Editing a nanobody against acyl carrier protein

The target was acyl carrier protein from Pseudomonadota: MSDTPIRDTVLRALGEAVPDADVGHLDPDRRLRDQLDYFDSIDFLNFVEGLHKAFNLDIPERDYPQLATLAGCIDYLQTRLAAR

The starting nanobody, numbered sequentially along its chain, was: QVQLQESGGGLEQAGDSLRLSCAASGLTSDVLLSGWFRQAPGKEREFVAYIKSYNGRKYYTNSVKGRFTISRDNAKNTVYLQMNSLKPEDTAVYYCAREVKYRVGGGTESEFYWGQGTQVTVSS

Here is the predicted structure of the unmutated complex.
């Protein structure tokens, strides 16, 4: 079974944070900032808050660099969820 | 070098209005957002209002919706915050901010620029 439930939840949170974004064609290994036109720092914080709520998981600022790509988000969440 | 200069802060009574201005100079790259943040004593800086540059949409924190209006004059590189129906809870240092996008090598980077802040004090 793939990581599709985590991935789908991440994409939903991203689409809510950036409603004008096309989240259906993201390269998982490229930075979100490089693929999403006009992705600003407030959008990122709203995205992180969306992940916090969806997974009931505190995401400290020191971990934000791990969330730069879709693949990074999925890996980070898999690790954090497995540890709880 | 990007520089931001706020003006318009002061002492007001609850229910009064105040207009803040923020003029920018040295902008040579794409602006992602322009906005206002505030910091009350002993609290972390919080977002108040901002405008996304590409579509002009305006966003407000819940506590100021219906009372504050952000606007811009692109010809003057100036952003305004009209603050109506002021409350003591609005007391803070208000900071103008811009997030600026630029390309470095093969990637996109951004940087926040801040003004020095202007004090707004609202007495009950």
């Amino acid at each position: 079974m793939s990581d599709t439930p985590i991935r789908d939840t991440v994409l939903r949170a991203l689409g809510e944070a950036v409603p004008d974004a096309d989240v259906g064609h993201l390269d998982p290994d490229r930075r979100l900032r490089d693929q999403l036109d006009y992705f600003d720092s407030i959008d990122f914080l709203n995205f992180v808050e969306g992940l916090h709520k969806a997974f009931n998981l505190d995401i400290p600022e020191r971990d934000y660099p791990q969330l730069a790509t879709l693949a990074g988000c999925i890996d980070y969440l898999q690790t954090r969820l497995a540890a709880r | 070098q990007v520089q931001l200069q706020e003006s318009g802060g002061g002492l007001e009574q609850a229910g009064d209005s105040l207009r803040l201005s923020c003029a920018a100079s040295g902008l040579t790259s794409d602006v992602l957002l322009s906005g206002w943040f505030r910091q009350a004593p002993g609290k972390e800086r919080e977002f108040v209002a901002y405008i996304k540059s590409y579509n002009g949409r305006k966003y407000y924190t819940n506590s100021v919706k219906g009372r504050f209006t952000i606007s811009r004059d692109n010809a003057k590189n100036t952003v305004y915050l009209q603050m109506n129906s002021l409350k003591p809870e609005d007391t803070a240092v208000y900071y103008c901010a811009r997030e600026v996008k630029y390309r470095v090598g093969g990637g996109t980077e951004s940087e926040f620029y801040w003004g020095q802040g202007t004090q707004v004090t609202v007495s009950s």

All structures and outcomes here were computed, and none was measured.

The first variant put histidine in place of Leu32 and isoleucine in place of Tyr54 in the nanobody, and computed binding went down sharply. Leu32 had packed against the target's Tyr38 and Asp40, while Tyr54 had lain against Tyr38 and hydrogen-bonded to Asp20. No reliable pose emerged, perhaps because both supports for Tyr38 changed at once. The starting design remained the running best.

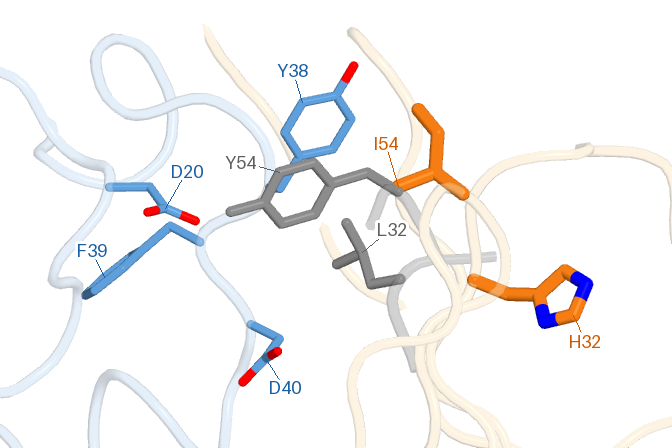
Histidine 32 and isoleucine 54, overlaid on the earlier pose near Asp20, Tyr38 and Asp40, with old side chains gray, new ones orange and target residues blue. These views use one predicted model apiece and draw its polar contacts as dashes; some don't hold up in repeat predictions, and the text doesn't count them.

With isoleucine in place of Gly107 and phenylalanine in place of Ser110, both in CDR3, computed binding was essentially unchanged. Phe110 rested on the target's Arg33, and the binder's Lys101 paired with Asp37, but Ile107 found no lasting contact. Lost links to the target's Arg31, Asp34 and Asp40 may have offset the additions. Neither edit was kept.

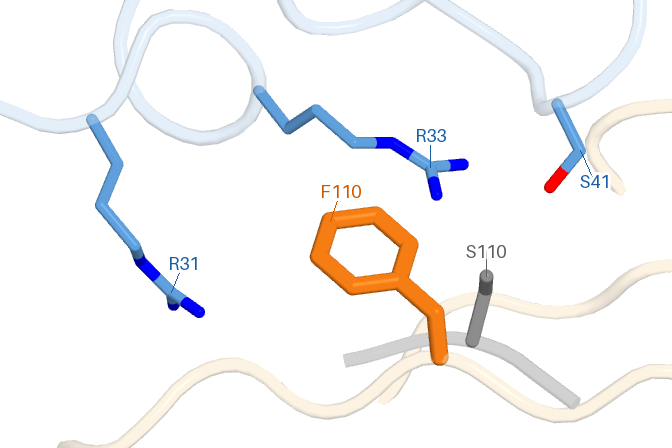
Phenylalanine in place of Ser110, near the target's Arg31, Arg33 and Ser41.

Phenylalanine in place of Tyr54, with glycine in place of Thr108, gave a large predicted loss. The pose became uncertain. Phenylalanine lacks the hydroxyl for bonding to the target's Asp20, and glycine may have loosened the backbone through which Thr108 had bonded to Arg31 and Asp34.

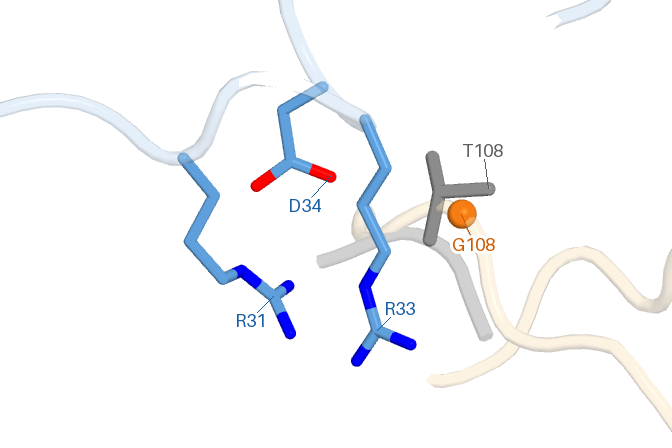
Glycine in place of Thr108, near the target's Arg31, Arg33 and Asp34.

Tyrosine in place of Glu109 and threonine in place of Phe112 left the modelled interaction about as strong as the running best's. Glu109's salt bridge to the target's Arg31 and Phe112's packing on Ser41 disappeared, while Thr108 settled against Asp34. Neither lost contact seemed essential, and the edits were set aside.

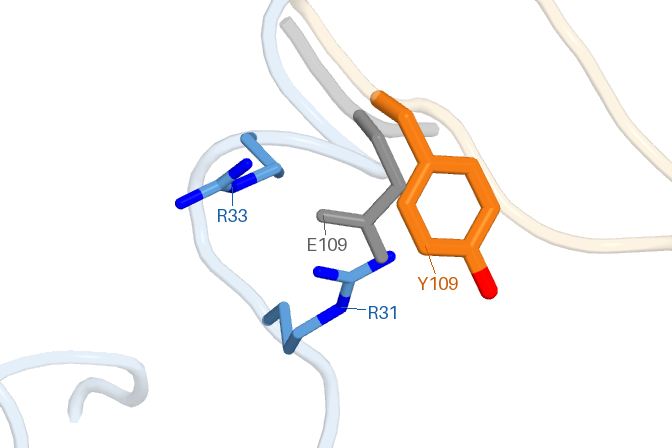
Tyrosine in place of Glu109, beside the target's Arg31 and Arg33.

Tyrosine in place of Gly107 and tryptophan in place of Phe112 made the modelled interaction stronger. Tyr107 lay against the target's Arg31, which glycine had only grazed, and the binder's Arg57 gained a salt bridge to Asp20. Trp112 hardly reached Ser41. Neither edit could be credited alone, and both entered the running best.

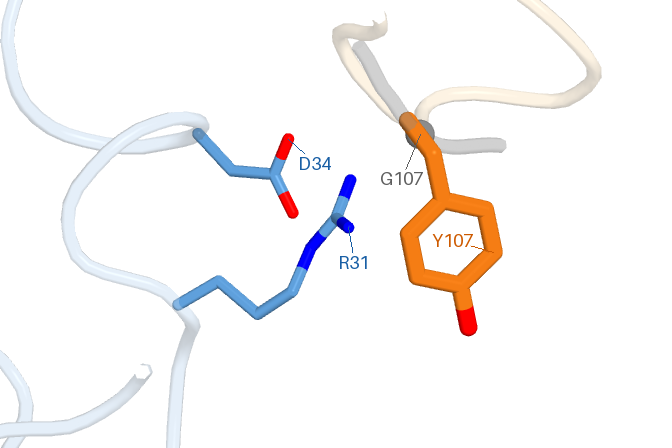
Tyrosine in place of Gly107, beside the target's Arg31 and Asp34.

Arginine in place of both Asp30 and Tyr54 sent computed binding down. Arg30, at a previously unengaged CDR1 position, bonded to the backbone of the target's Asp37 and packed against Tyr38. Arg54 formed salt bridges with Asp20 and Asp43, but the binder's Arg57 lost Asp20. The new bridges may partly have just replaced an existing one, and the pair was not kept.

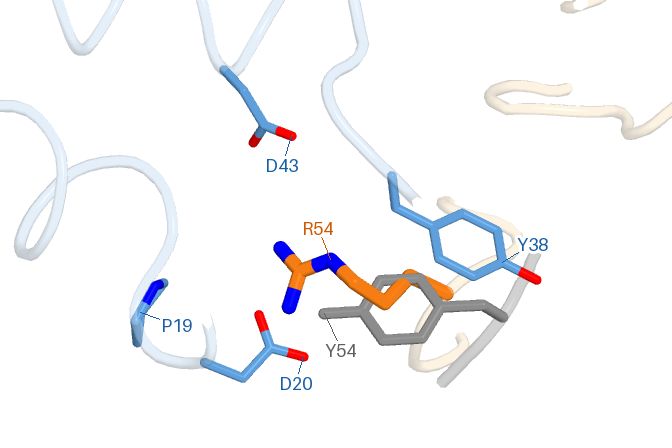
Arginine in place of Tyr54, among the target's Pro19, Asp20, Tyr38 and Asp43.

Arginine in place of Tyr54, this time with leucine in place of Thr108, was expected to hurt greatly. No dependable pose remained. Since Arg54 had allowed one in the preceding variant, suspicion fell on Leu108 disturbing the backbone bonds to the target's Arg31 and Asp34, though the absence of Arg30 could also have mattered.

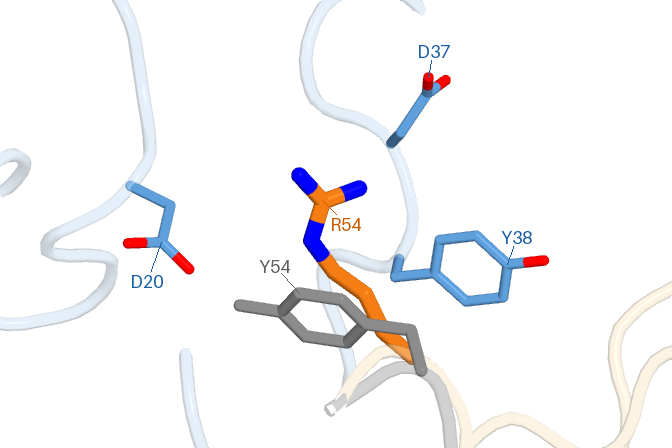
Arginine in place of Tyr54, near the target's Asp20, Asp37 and Tyr38.

Glycine in place of Glu99 and tyrosine in place of Thr108 made the modelled interaction much weaker. Glu99, in CDR3, had hydrogen-bonded to the target's Ser41, including its backbone, despite sitting near the like-charged Asp40. Glycine has no side chain to do this, and with position 108 also altered, the complex could not be placed reliably.

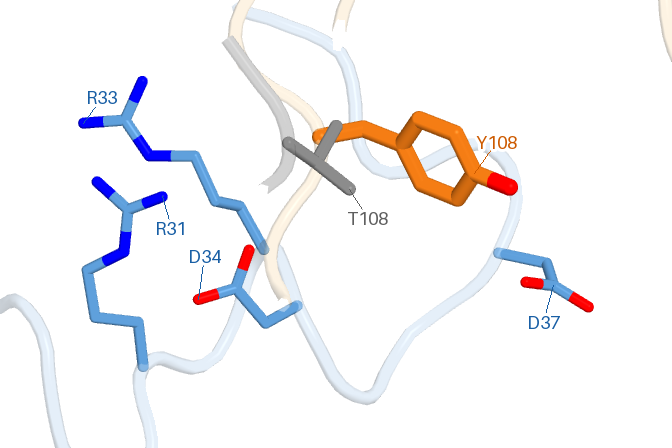
Tyrosine in place of Thr108, overlaid on the earlier pose near the target's Arg31, Arg33, Asp34 and Asp37.

A large predicted loss followed from histidine in place of Glu99 and tryptophan in place of Lys101. The pose was again doubtful. Lys101 had merely brushed the target's Tyr38, so losing Glu99's bonds to Ser41 seemed the likelier cause, although tryptophan's bulk could have contributed.

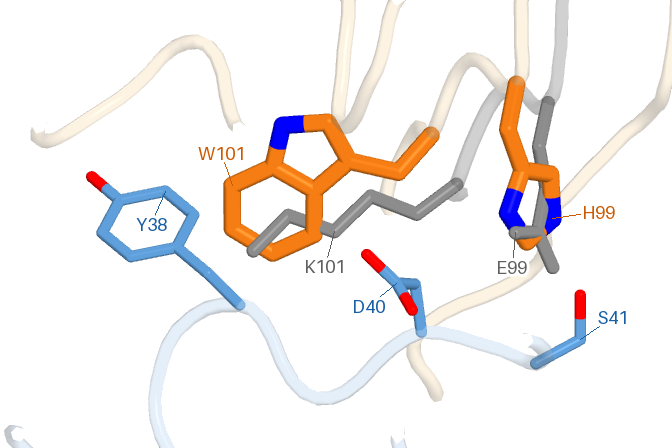
Histidine in place of Glu99 and tryptophan in place of Lys101, near the target's Tyr38, Asp40 and Ser41.

With leucine in place of Tyr54 and tyrosine in place of Glu99, computed binding went far down. No trustworthy pose was found. Leucine could not hydrogen-bond to the target's Asp20, and tyrosine was a poor mimic of the carboxylate at Ser41. Glu99's bonds appeared to outweigh its repulsion from Asp40, though it was never replaced alone.

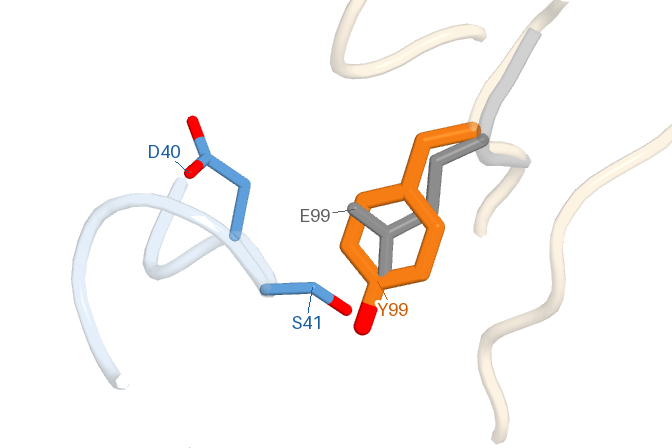
Tyrosine in place of Glu99, overlaid on the earlier pose beside the target's Asp40 and Ser41.

Phenylalanine in place of Tyr54 and valine in place of Tyr107 weakened the modelled interaction. Phe54 still packed against the target's Asp20 and Tyr38 but lost the hydrogen bond, and Val107 gave up the packing on Arg31. The pose survived, hinting that Gly108 had contributed to the earlier loss involving Phe54.

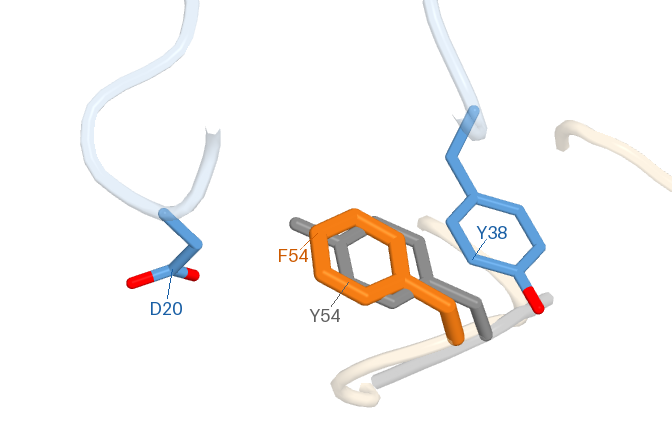
Phenylalanine in place of Tyr54, beside the target's Asp20 and Tyr38.

Glutamine in place of Lys101 and valine in place of Thr108 gave a predicted gain. Gln101 made no lasting contact, while Val108 preserved the backbone bonds to the target's Arg31 and Asp34, and the binder's Trp112 gained a hydrogen bond to Ser41. Valine has threonine's branched shape and plausibly held the loop similarly without a hydroxyl. This variant became the running best.

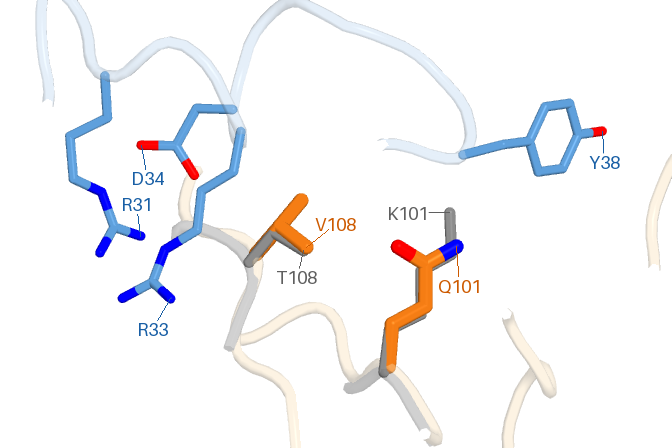
Valine in place of Thr108 and glutamine in place of Lys101, near the target's Arg31, Arg33, Asp34 and Tyr38.

Isoleucine in place of Leu33, with glycine back in place of Tyr107, was expected to help. Ile33 packed against the target's Asp40 and Ile42 just as leucine had. Tyr107 by then only skimmed Arg31 and Asp34, as did glycine. The contacts did not explain the result, but both edits were carried forward.

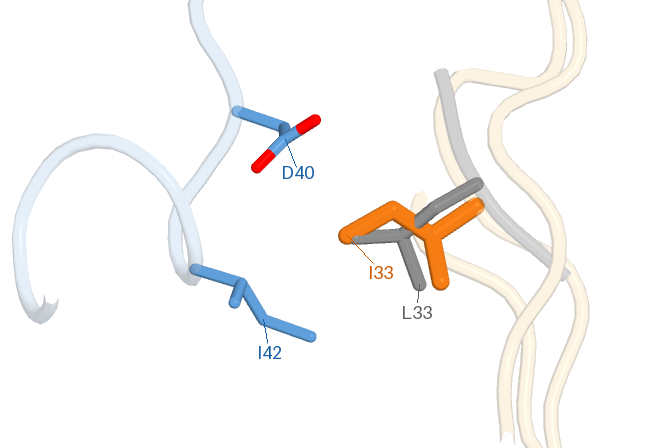
Isoleucine in place of Leu33, against the target's Asp40 and Ile42.

Computed binding held level with histidine in place of Tyr54 and arginine in place of Val108. Arg108 retained the backbone bonds and the packing on the target's Arg33, adding hydrogen bonds to the backbones of Arg33 and Leu36 and a salt bridge to Asp37. His54 stayed on Tyr38 but lost Asp20. The effects may have cancelled, and the running best stood.

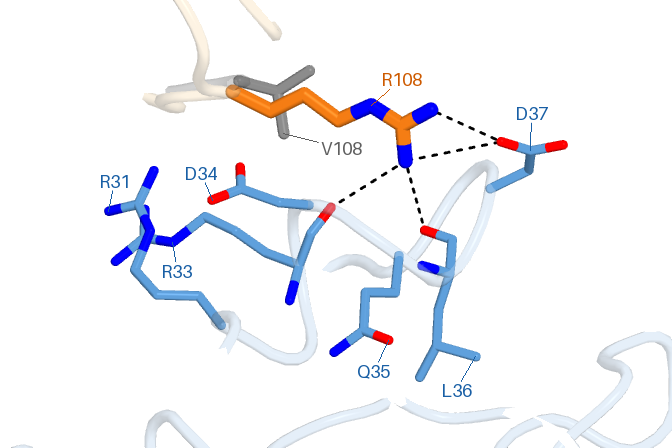
Arginine in place of Val108, beside the target's Arg31, Arg33, Asp34, Leu36 and Asp37.

Arginine in place of both Asp30 and Tyr54 was tried again on the updated running best, and computed binding went up. Arg30 now formed a salt bridge with the target's Asp37. Arg54 left Asp20, bonding to Tyr38's backbone and pairing with Asp43. Both arginines and the binder's Ser53 packed against Tyr38. Positive charge suits this acidic patch, but the reversal suggested that its value depended on the surrounding residues. Both edits were kept.

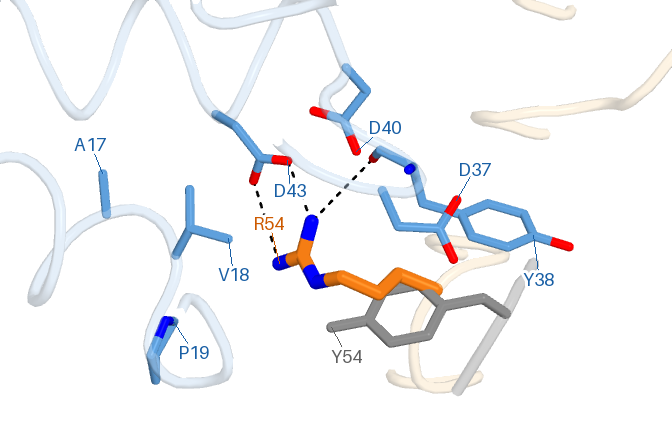
Arginine in place of Tyr54, near the target's Asp37, Tyr38, Asp40 and Asp43.

Arginine in place of Gln101 and valine in place of Gly107 brought a large predicted loss. Gln101 had only grazed the target's Phe39, whereas Arg101 formed a salt bridge with Asp37, already Arg30's partner. Val107 added no firm contact, and Val108 came off Arg33. The loop may have shifted, though these small changes hardly explained so large a drop.

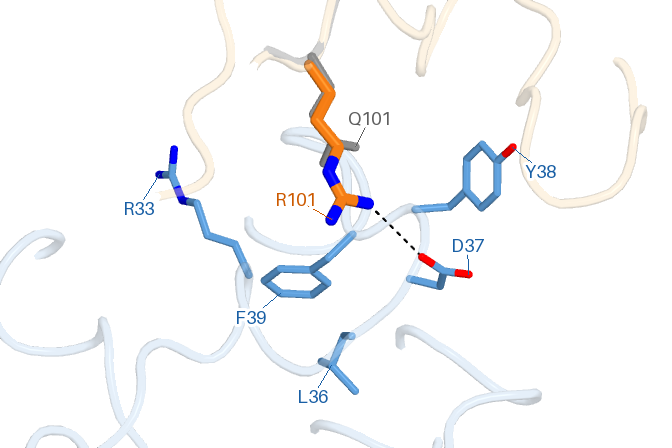
Arginine in place of Gln101, near the target's Arg33, Asp37, Tyr38 and Phe39.

The best design overall carried Arg30, Ile33, Arg54, Gln101, Val108 and Trp112. It had a confidently modelled interface and far stronger predicted binding than the start: QVQLQESGGGLEQAGDSLRLSCAASGLTSRVLISGWFRQAPGKEREFVAYIKSRNGRKYYTNSVKGRFTISRDNAKNTVYLQMNSLKPEDTAVYYCAREVQYRVGGGVESEWYWGQGTQVTVSS

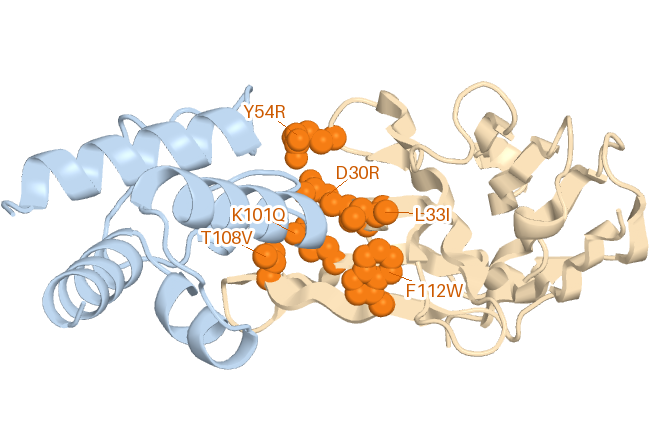
The whole final complex, with the target pale blue, the binder pale orange and side chains differing from the start as orange spheres.

For this target, the predictions favored a binder that surrounded Tyr38 and met the nearby acids with positive charge. The binder's Arg30, Leu32, Ser53 and Arg54 enclosed that ring, while Arg30 paired with Asp37, Lys52 with Asp40 and Asp43, and Arg54 with Asp43. The arginines at 30 and 54 were favored only once other edits were present. The binder's Ile33 and Tyr50 supplied hydrophobic cover for the target's Ile42.

In CDR3, the predictions favored glutamate at 99 and tryptophan at 112 for hydrogen bonds to the target's Ser41, and a residue at 108, such as valine, that preserved backbone bonds to Arg31 and Asp34. Glu109 paired with the target's Arg31 and Arg33 but had earlier seemed replaceable, and glycine sufficed at 107.

The predictions argued against replacing Glu99, against isoleucine or leucine at 54, against glycine, leucine or tyrosine at 108, and against valine at 107 or arginine at 101, although each was tested only alongside another edit. They also gave no support to adding salt bridges at the expense of established contacts.